User: A phenylalanine sits in a loop at this site on a flavin reductase from Eubacteriaceae, with several acidic residues nearby. I have an 82-residue minibinder for that surface.

Target sequence: MKKWRCTVCGYQYEGDTSPEKCPICGVGPNKFVLVEEIPDDLPDKEREAIQGLLFNVSYGLYIISSILDEKLNGMVSNTFIQIANTPLKASVCLGKETLTSEYVRESGVFGVSMLGKDNRSLISHFGCQSGRDVDKFKTLSYITGEKTGCPGLLETLCFVECEVEQTIDLGTHYMFIGKVVDGDGFSKEEPMTYAYYQTTQ

Starting binder: MRRVVFEELEALFARAAASGLFEPDEAATLASFAAAFRRLSDPSLFKKFRKAMDSMILALLRKDPEAQEEYFEIIARYEAQQ

Backbone model:
């Protein structure tokens, strides 16, 4: 029996092949990785319990966007965080297999659209589709970031632009560390948290 | 005043989305703009990103020249009130 993990939302599945559809975010089997290929020092049951404790972190929810050769892409993430004040620096961790991480690695830029509580449909929109199959921005209102070209979603709370200074290989993910180079505020609704998303529908 | 401009823009984009002149993906984009204008809370920041939007909005509304004209009339009235 093999273990698989959804690279979009982290859902874990046990089976001979990846599942046809993630029950959490709806992505297809090509968004799952085999966990057995990436060693983990914790026993399975202990790992699951400890991972549950880590969800006490107050995660926000974000659309991470990028641009490469005039093509736009984006994905849902809960790993964006400000990490320094002077200059303003932030980080985000994206799964290595995601199209968005390929764009960020190649272009050296990313954008962050910060989700409010009324933006649940954007989570489904970006989480249930692959940018390899569709242009996710085609049906959405967005601005083009003046410094980076990354798309910023106008329906969200705000948009910031980052230029990557360092990329760290975490095994299953890249951590991108960027300088915050611009931003625009749109609305003052309450931020979407991962806990709110999981406990409401 | 400032809220009136966003209400007029919301109404414009909602009407364009429902007009039947646009392909389904285009109509969805127009509806997304209407939803965005309904939520915009800081009109002073609208001036900051408006120019970034103008060429996209003109391209999006190209099938409806009357809506394009209304867009710029609404913007002109807003800017005159500053």
């Amino acid at each position: 029996m093999k273990k698989w993990r959804c690279t979009v939302c982290g859902y874990q599945y046990e089976g001979d092949t990846s599942p046809e559809k993630c029950p959490i975010c709806g992505v297809g089997p090509n968004k799952f990785v085999l966990v057995e290929e990436i060693p983990d020092d914790l026993p399975d049951k202990e790992r699951e319990a400890i991972q549950g404790l880590l969800f006490n972190v107050s995660y926000g929810l974000y659309i991470i966007s990028s641009i490469l050769d005039e093509k736009l892409n984006g994905m849902v993430s809960n790993t964006f965080i400000q990490i320094a004040n002077t200059p303003l620096k932030a980080s985000v961790c994206l799964g290595k297999e995601t199209l968005t991480s390929e764009y960020v690695r190649e272009s050296g830029v990313f954008g962050v659209s910060m989700l409010g509580k009324d933006n649940r449909s954007l989570i489904s929109h970006f989480g249930c589709q692959s940018g390899r199959d569709v242009d996710k921005f085609k049906t959405l209102s967005y601005i083009t970031g003046e410094k980076t070209g990354c798309p910023g979603l106008l329906e969200t709370l705000c948009f910031v632009e980052c230029e990557v200074e360092q990329t760290i290989d975490l095994g299953t993910h890249y951590m991108f560390i960027g300088k915050v180079v611009d931003g625009d505020g749109f609305s003052k609704e309450e931020p979407m948290t991962y806990a709110y998303y999981q406990t409401t529908q | 005043m400032r809220r009136v401009v966003f209400e007029e823009l919301e109404a414009l984009f909602a009407r364009a989305a429902a007009s039947g002149l646009f392909e389904p993906d285009e109509a969805a984009t127009l509806a997304s703009f209407a939803a965005a204008f309904r939520r915009l809370s800081d009109p002073s920041l609208f001036k900051k990103f408006r120019k970034a939007m103008d060429s996209m909005i003109l391209a999006l509304l190209r099938k409806d020249p009357e809506a394009q004209e209304e867009y710029f009339e609404i913007i002109a009235r807003y800017e005159a009130q500053q």

How do they meet?

Expert: All structures and outcomes here are computed predictions, with nothing measured in a lab. Residues numbered above 100 are the target's, and the rest are the binder's. The binder's second helix lies along K138 to S141, L154 and E155. The following loop meets that phenylalanine, F186, and the third helix reaches I143 and D184. Each design is compared with the reference, the best so far.

User: What does A28Y+A36H+S41Q do?

Expert: In the second helix, A28 touches T139 and A36 touches L154 and E155, while loop residue S41 hydrogen-bonds to the backbone of F186 and K188. The design ranks far lower, with no reliable pose. Enlarging three small interface residues may disrupt the fit, but none can be singled out.

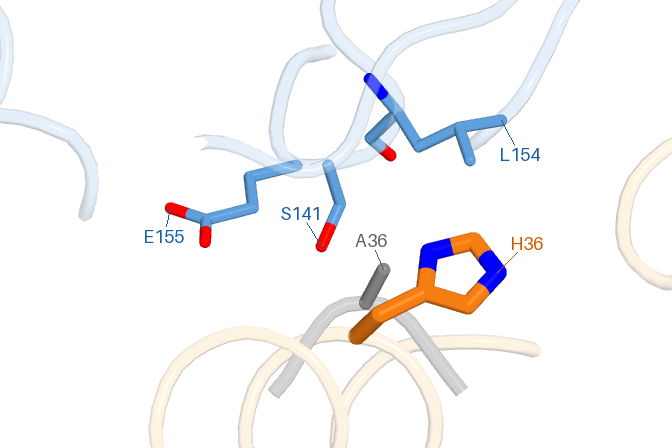
A36H near S141, L154 and E155, with the old side chain gray, the new one orange and target residues blue. These views use one predicted model apiece and draw its polar contacts as dashes; the text follows the consensus of the predictions, so the two can differ.

User: And T29Q+S32Q+K48Y?

Expert: T29 hydrogen-bonds to the K138 backbone, S32 bonds to S141 and E155, and K48 in the third helix forms a salt bridge with D184. This comes out far behind in the prediction and cannot be placed confidently. Disturbing those polar contacts is a plausible cause.

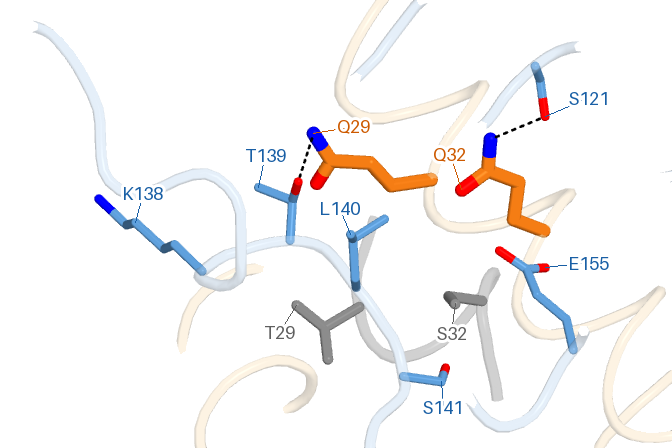
S32Q and T29Q beside the target's K138, T139, S141 and E155.

User: What about R39H+F49M?

Expert: R39, ending the second helix, pairs with E155 and E189. F49 in the third rests against I143, L154 and F186. The pair is computed to be highly favorable and becomes the reference. H39 hydrogen-bonds to E189, and M49 keeps only L154. A shorter polar group and a more flexible hydrophobic one may seat better, though the contacts hardly explain so large a gain.

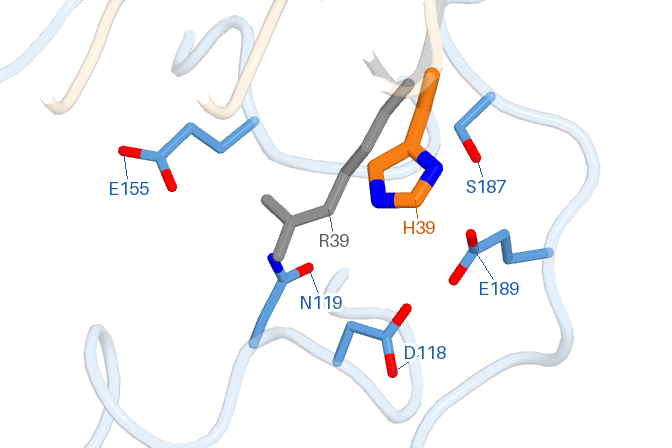
R39H among the target's D118, E155 and E189.

User: How does L40M+S44E+A52Q fare?

Expert: Loop residue L40 touches F186. In the third helix, A52 touches I143 and S44 has no lasting partner. The design ranks higher, and all three substitutions carry forward. M40 reaches both L154 and F186, Q52 adds a hydrogen bond to the T144 backbone, and E44 stays free. The longer reach at 40 or 52 probably helps.

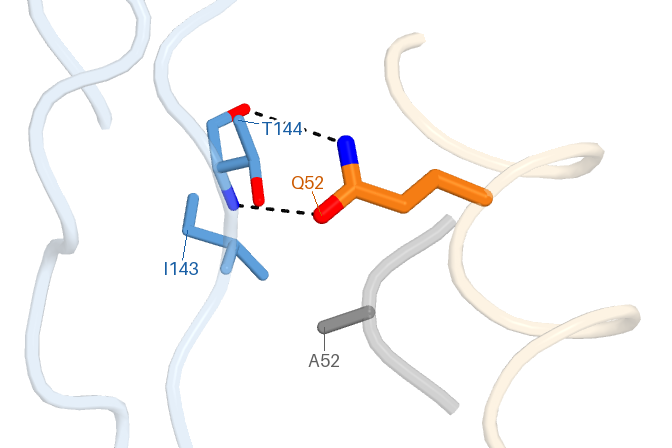
A52Q by the target's I143 and T144, with the old binder laid onto the new pose.

User: What happens with M40V+D42T+K48Y?

Expert: M40 lies against L154 and F186, D42 in the same loop pairs backbone to backbone with F186, and K48 bridges to D182 and D184. The combination is predicted to weaken binding greatly, leaving no trustworthy pose. Tyrosine cannot replace the positive charge, and beta-branched residues may distort the loop.

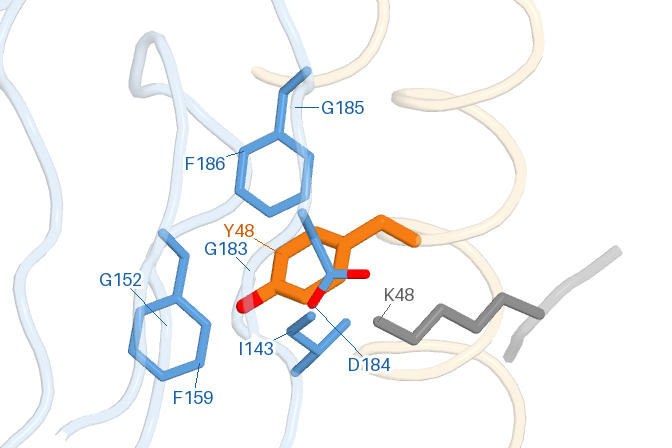
K48Y near the target's I143, D184 and F186, with the variant laid onto the earlier pose.

User: And H39R+Q52P+A59E?

Expert: H39 hydrogen-bonds to D118, S187 and E189, Q52 bonds to T144, and A59 has no stable contact. The design falls far behind in the prediction, its placement uncertain. Proline within a helix is a natural suspect, although the return to arginine may also cost something.

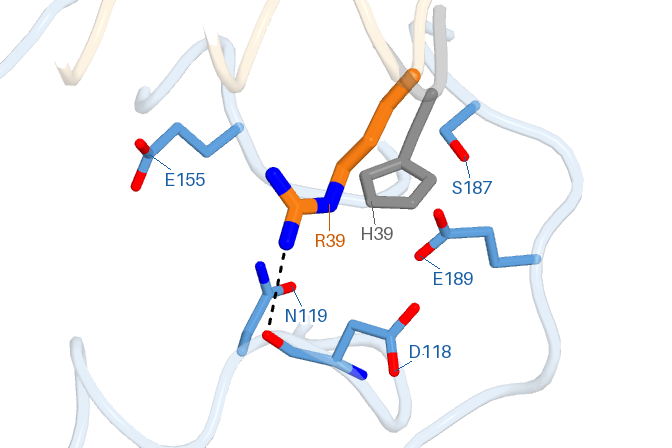
H39R near the target's D118, S187 and E189.

User: What does S32N+D42S+K48H give?

Expert: S32 bonds to S141 and E155, D42 lies along G185 and F186, and K48 pairs with D182 and D184. The result is computed to be very unfavorable, without a dependable pose. Asparagine may not fit the serine's space, and histidine, mostly uncharged, is a poor partner for aspartates.

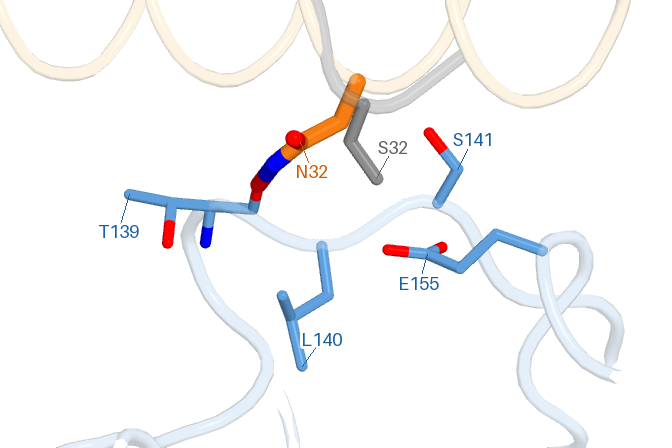
S32N beside the target's L140, S141 and E155.

User: How about T29L+L45G+M53N?

Expert: T29 bonds to the K138 backbone and touches T139. In the third helix, L45 now touches I143 and M53 touches L154. This comes out ahead in the prediction and becomes the reference. L29 lies against T139 and L140, G45 only grazes G185 and F186, and N53 hydrogen-bonds to the Y142 backbone. The new packing or the new bond may outweigh what is lost.

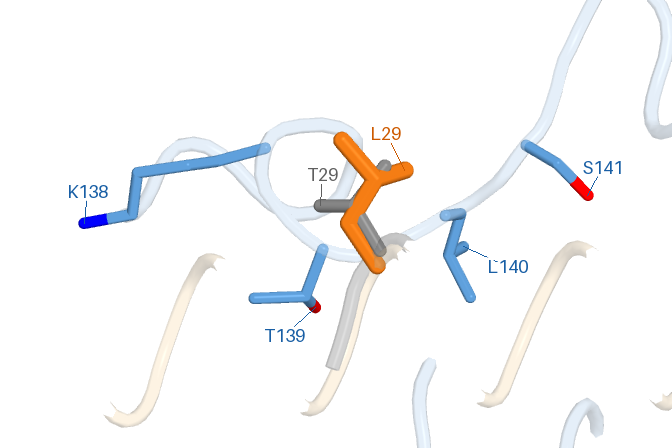
T29L alongside the target's K138, T139 and L140.

User: What comes of L29F+F33I+A36G?

Expert: Along the second helix, L29 touches T139 and L140, F33 touches S141, and A36 meets L154 and E155. The design ranks much lower. F29 adds contact with S141, but I33 and G36 scarcely reach their partners. Looser packing could be responsible, and glycine may also destabilize the helix.

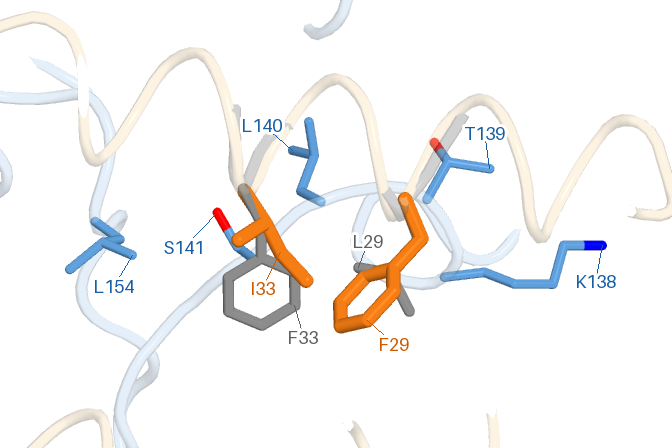
L29F and F33I near the target's T139, L140 and S141.

User: And A18E+D42N?

Expert: A18 in the first helix has no regular partner, while D42 contacts G185 and F186. The ranking is about level, so the reference stays. E18 remains free and N42 keeps the same contacts, including the backbone bond, which suggests that the charge at 42 is dispensable.

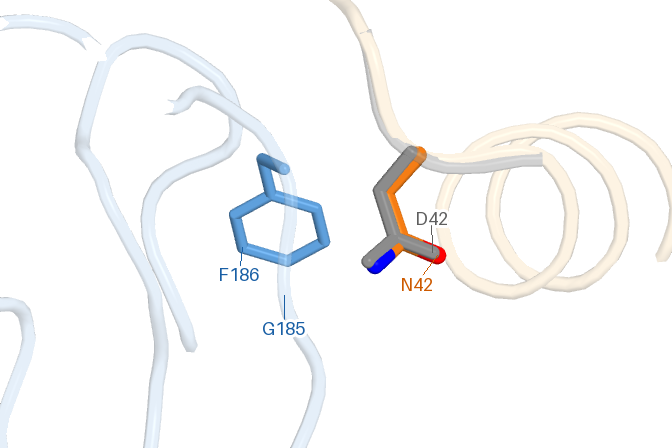
D42N against the target's G185 and F186.

User: What about L21K+F33Y+K48R?

Expert: L21 sits in a loop without lasting target contact, F33 touches S141, and K48 touches I143 and pairs with D184. The prediction is essentially unchanged, and nothing carries forward. K21 stays free, Y33 retains S141, and R48 bridges to E146 and D184. Conserving the ring and the positive charge probably preserves the fit.

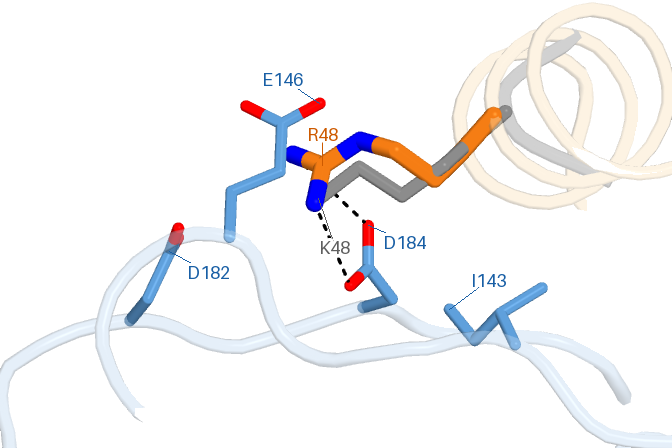
K48R among the target's I143, E146 and D184.

User: How does A36L+D42L compare?

Expert: A36 meets L154 and E155, and D42 meets G185 and F186. The design ranks alongside the reference, which is retained. Both leucines keep those contacts, and L42 adds K188. Position 36 apparently has some room, and the hydrogen bond at 42 uses the backbone, which leucine also supplies.

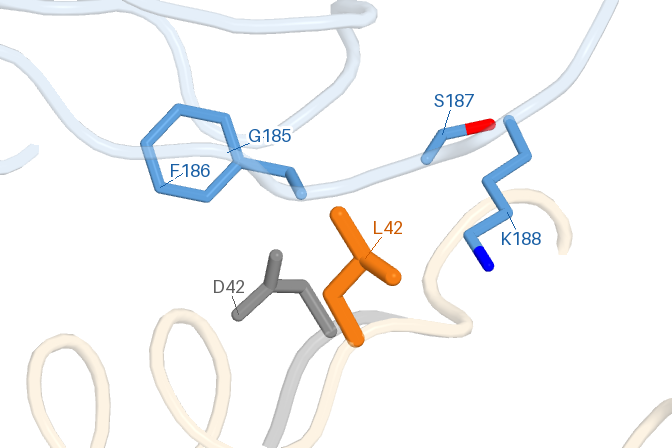
D42L beside the target's G185, F186 and K188.

User: What does S32M+F33Y+S41Q do?

Expert: S32 bonds to S141 and E155, F33 touches S141, and S41 pairs with the F186 backbone. Predicted binding weakens sharply, and no pose is convincing. Since F33Y appears in a neutral design, suspicion falls on S32M, which removes a bonding hydroxyl, or on S41Q.

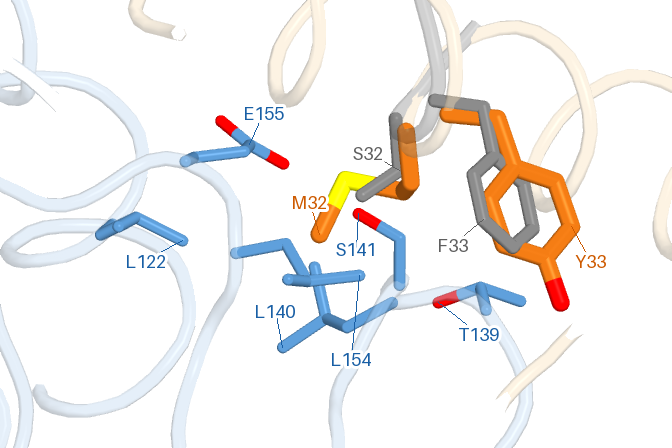
S32M and F33Y near the target's L140, S141 and E155, with the variant laid onto the earlier pose.

User: And D42P+K51E+Q52V?

Expert: D42 bonds to the F186 backbone, K51 in the third helix has no steady partner, and Q52 touches I143 and bonds to T144. This ranks lower. P42 still touches G185 and F186 but loses the bond, as expected without an amide hydrogen. V52 keeps only I143, and E51 is free. Either missing hydrogen bond could account for the drop.

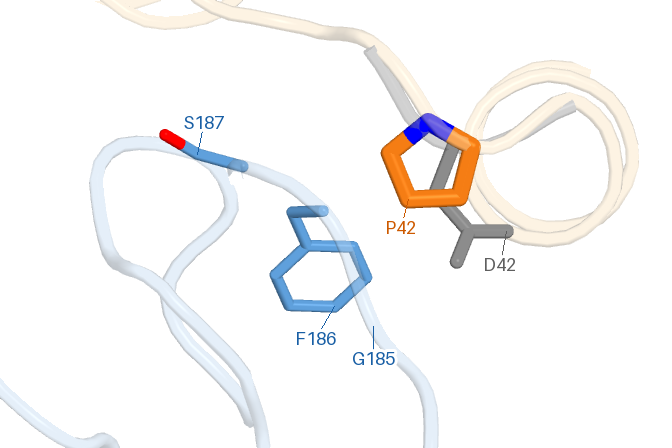
D42P by the target's G185, F186 and S187.

User: What happens with M40R+K51G+Q52G?

Expert: M40 rests on F186, K51 is unengaged, and Q52 contacts I143 and T144. The set is computed to be strongly unfavorable. R40 keeps F186 and bonds to the L154 backbone, but G52 loses touch with the target, and D42 loses its backbone bond. Adjacent glycines may loosen the helix, and a charge may suit the hydrophobic patch poorly.

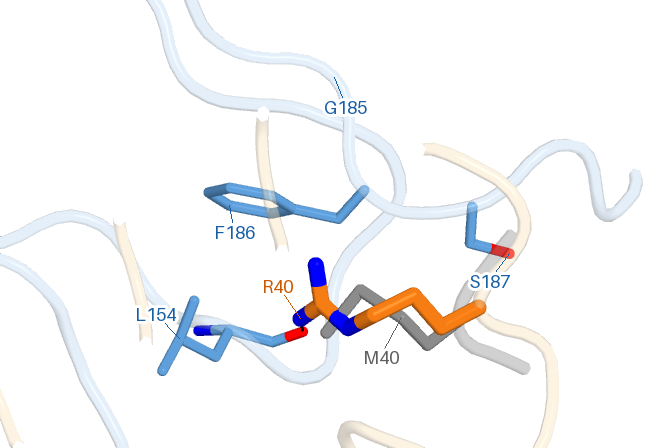
M40R near the target's L154 and F186.

User: How about A28T+H39Q+G45D?

Expert: A28 touches T139, H39 bonds to D118 and E189, and G45 brushes G185 and F186. The design lands far behind in the prediction. T28 keeps T139, Q39 switches to the backbone of L154, E155 and T156, and D45 touches F186 but lies close to D184. Charge repulsion and the loss of histidine's partners are both plausible causes.

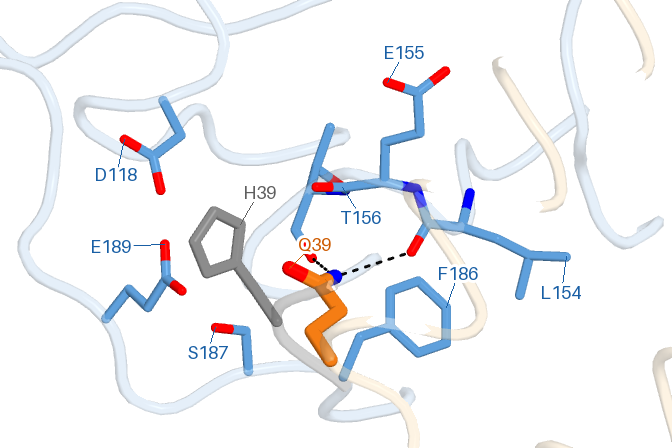
H39Q among the target's D118, L154, E155, T156 and E189.

User: What does S32R+F33Q+Q52F give?

Expert: S32 sits against L140 and bonds to S141 and E155, F33 touches S141, and Q52 bonds to T144. It ranks far lower, with no reliable placement. Arginine may be too large at 32, and phenylalanine cannot make glutamine's side-chain hydrogen bond.

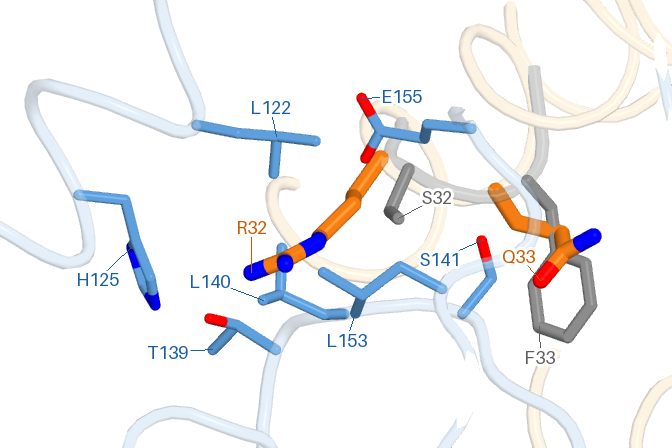
S32R and F33Q near the target's L140, S141 and E155, with the variant laid onto the earlier pose.

User: And S32K+F33Q+Q52H?

Expert: The same contacts are involved: S32 with L140, S141 and E155, F33 with S141, and Q52 with I143 and T144. This is predicted to weaken binding greatly, and the pose is unresolved. Any attraction between lysine and E155 seems insufficient to offset the changes, though their separate effects are unknown.

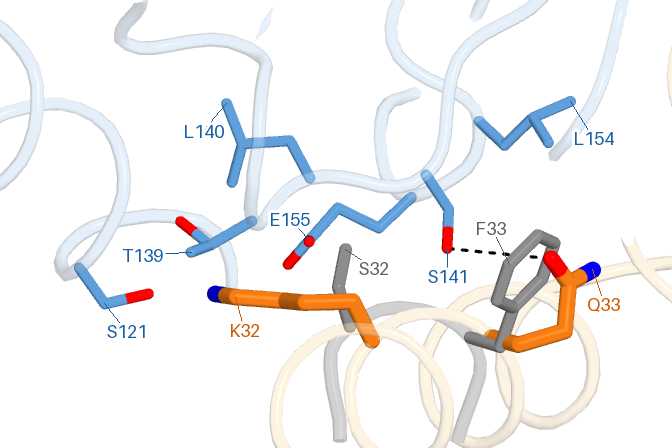
S32K and F33Q beside the target's L140, S141 and E155.

User: Which design is best overall?

Expert: The one carrying T29L+R39H+L40M+S44E+L45G+F49M+A52Q+M53N. It ranks far higher than the start, and its interface is predicted with confidence.

Final binder: MRRVVFEELEALFARAAASGLFEPDEAALLASFAAAFRHMSDPEGFKKMRKQNDSMILALLRKDPEAQEEYFEIIARYEAQQ

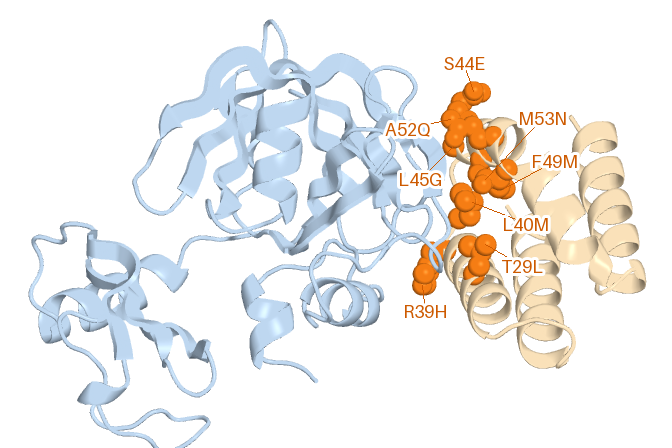
The whole final complex, with the target pale blue, the binder pale orange and side chains that differ from the start as orange spheres.

User: So what does this target want from a binder?

Expert: Because the substitutions come in groups, preferences at single positions are inferences. On the second helix, the predictions favor serine at 32, bonding to the target's S141 and E155. Every design with a larger residue there ranks far lower. Around it, the best design has D25 paired with K138, leucine at 29 against T139 and L140, an aromatic ring at 33, and histidine at 39 bonding to D118 and E189. Alanine or leucine serves at 36.

In the loop, they favor hydrophobic methionine at 40 against the target's F186, serine at 41, and a backbone able to hydrogen-bond to F186. Position 42 accepts aspartate, asparagine or leucine. On the third helix, they favor lysine or arginine at 48 facing D184, methionine at 49 on L154, and amide side chains at 52 and 53 reaching the backbone of T144 and Y142.

The predictions argue against bulk at 32, losing the ring at 33 or the positive charge at 48, an acid at 45 near the target's D184, proline at 42 or 52, and glycine at 36 or 52.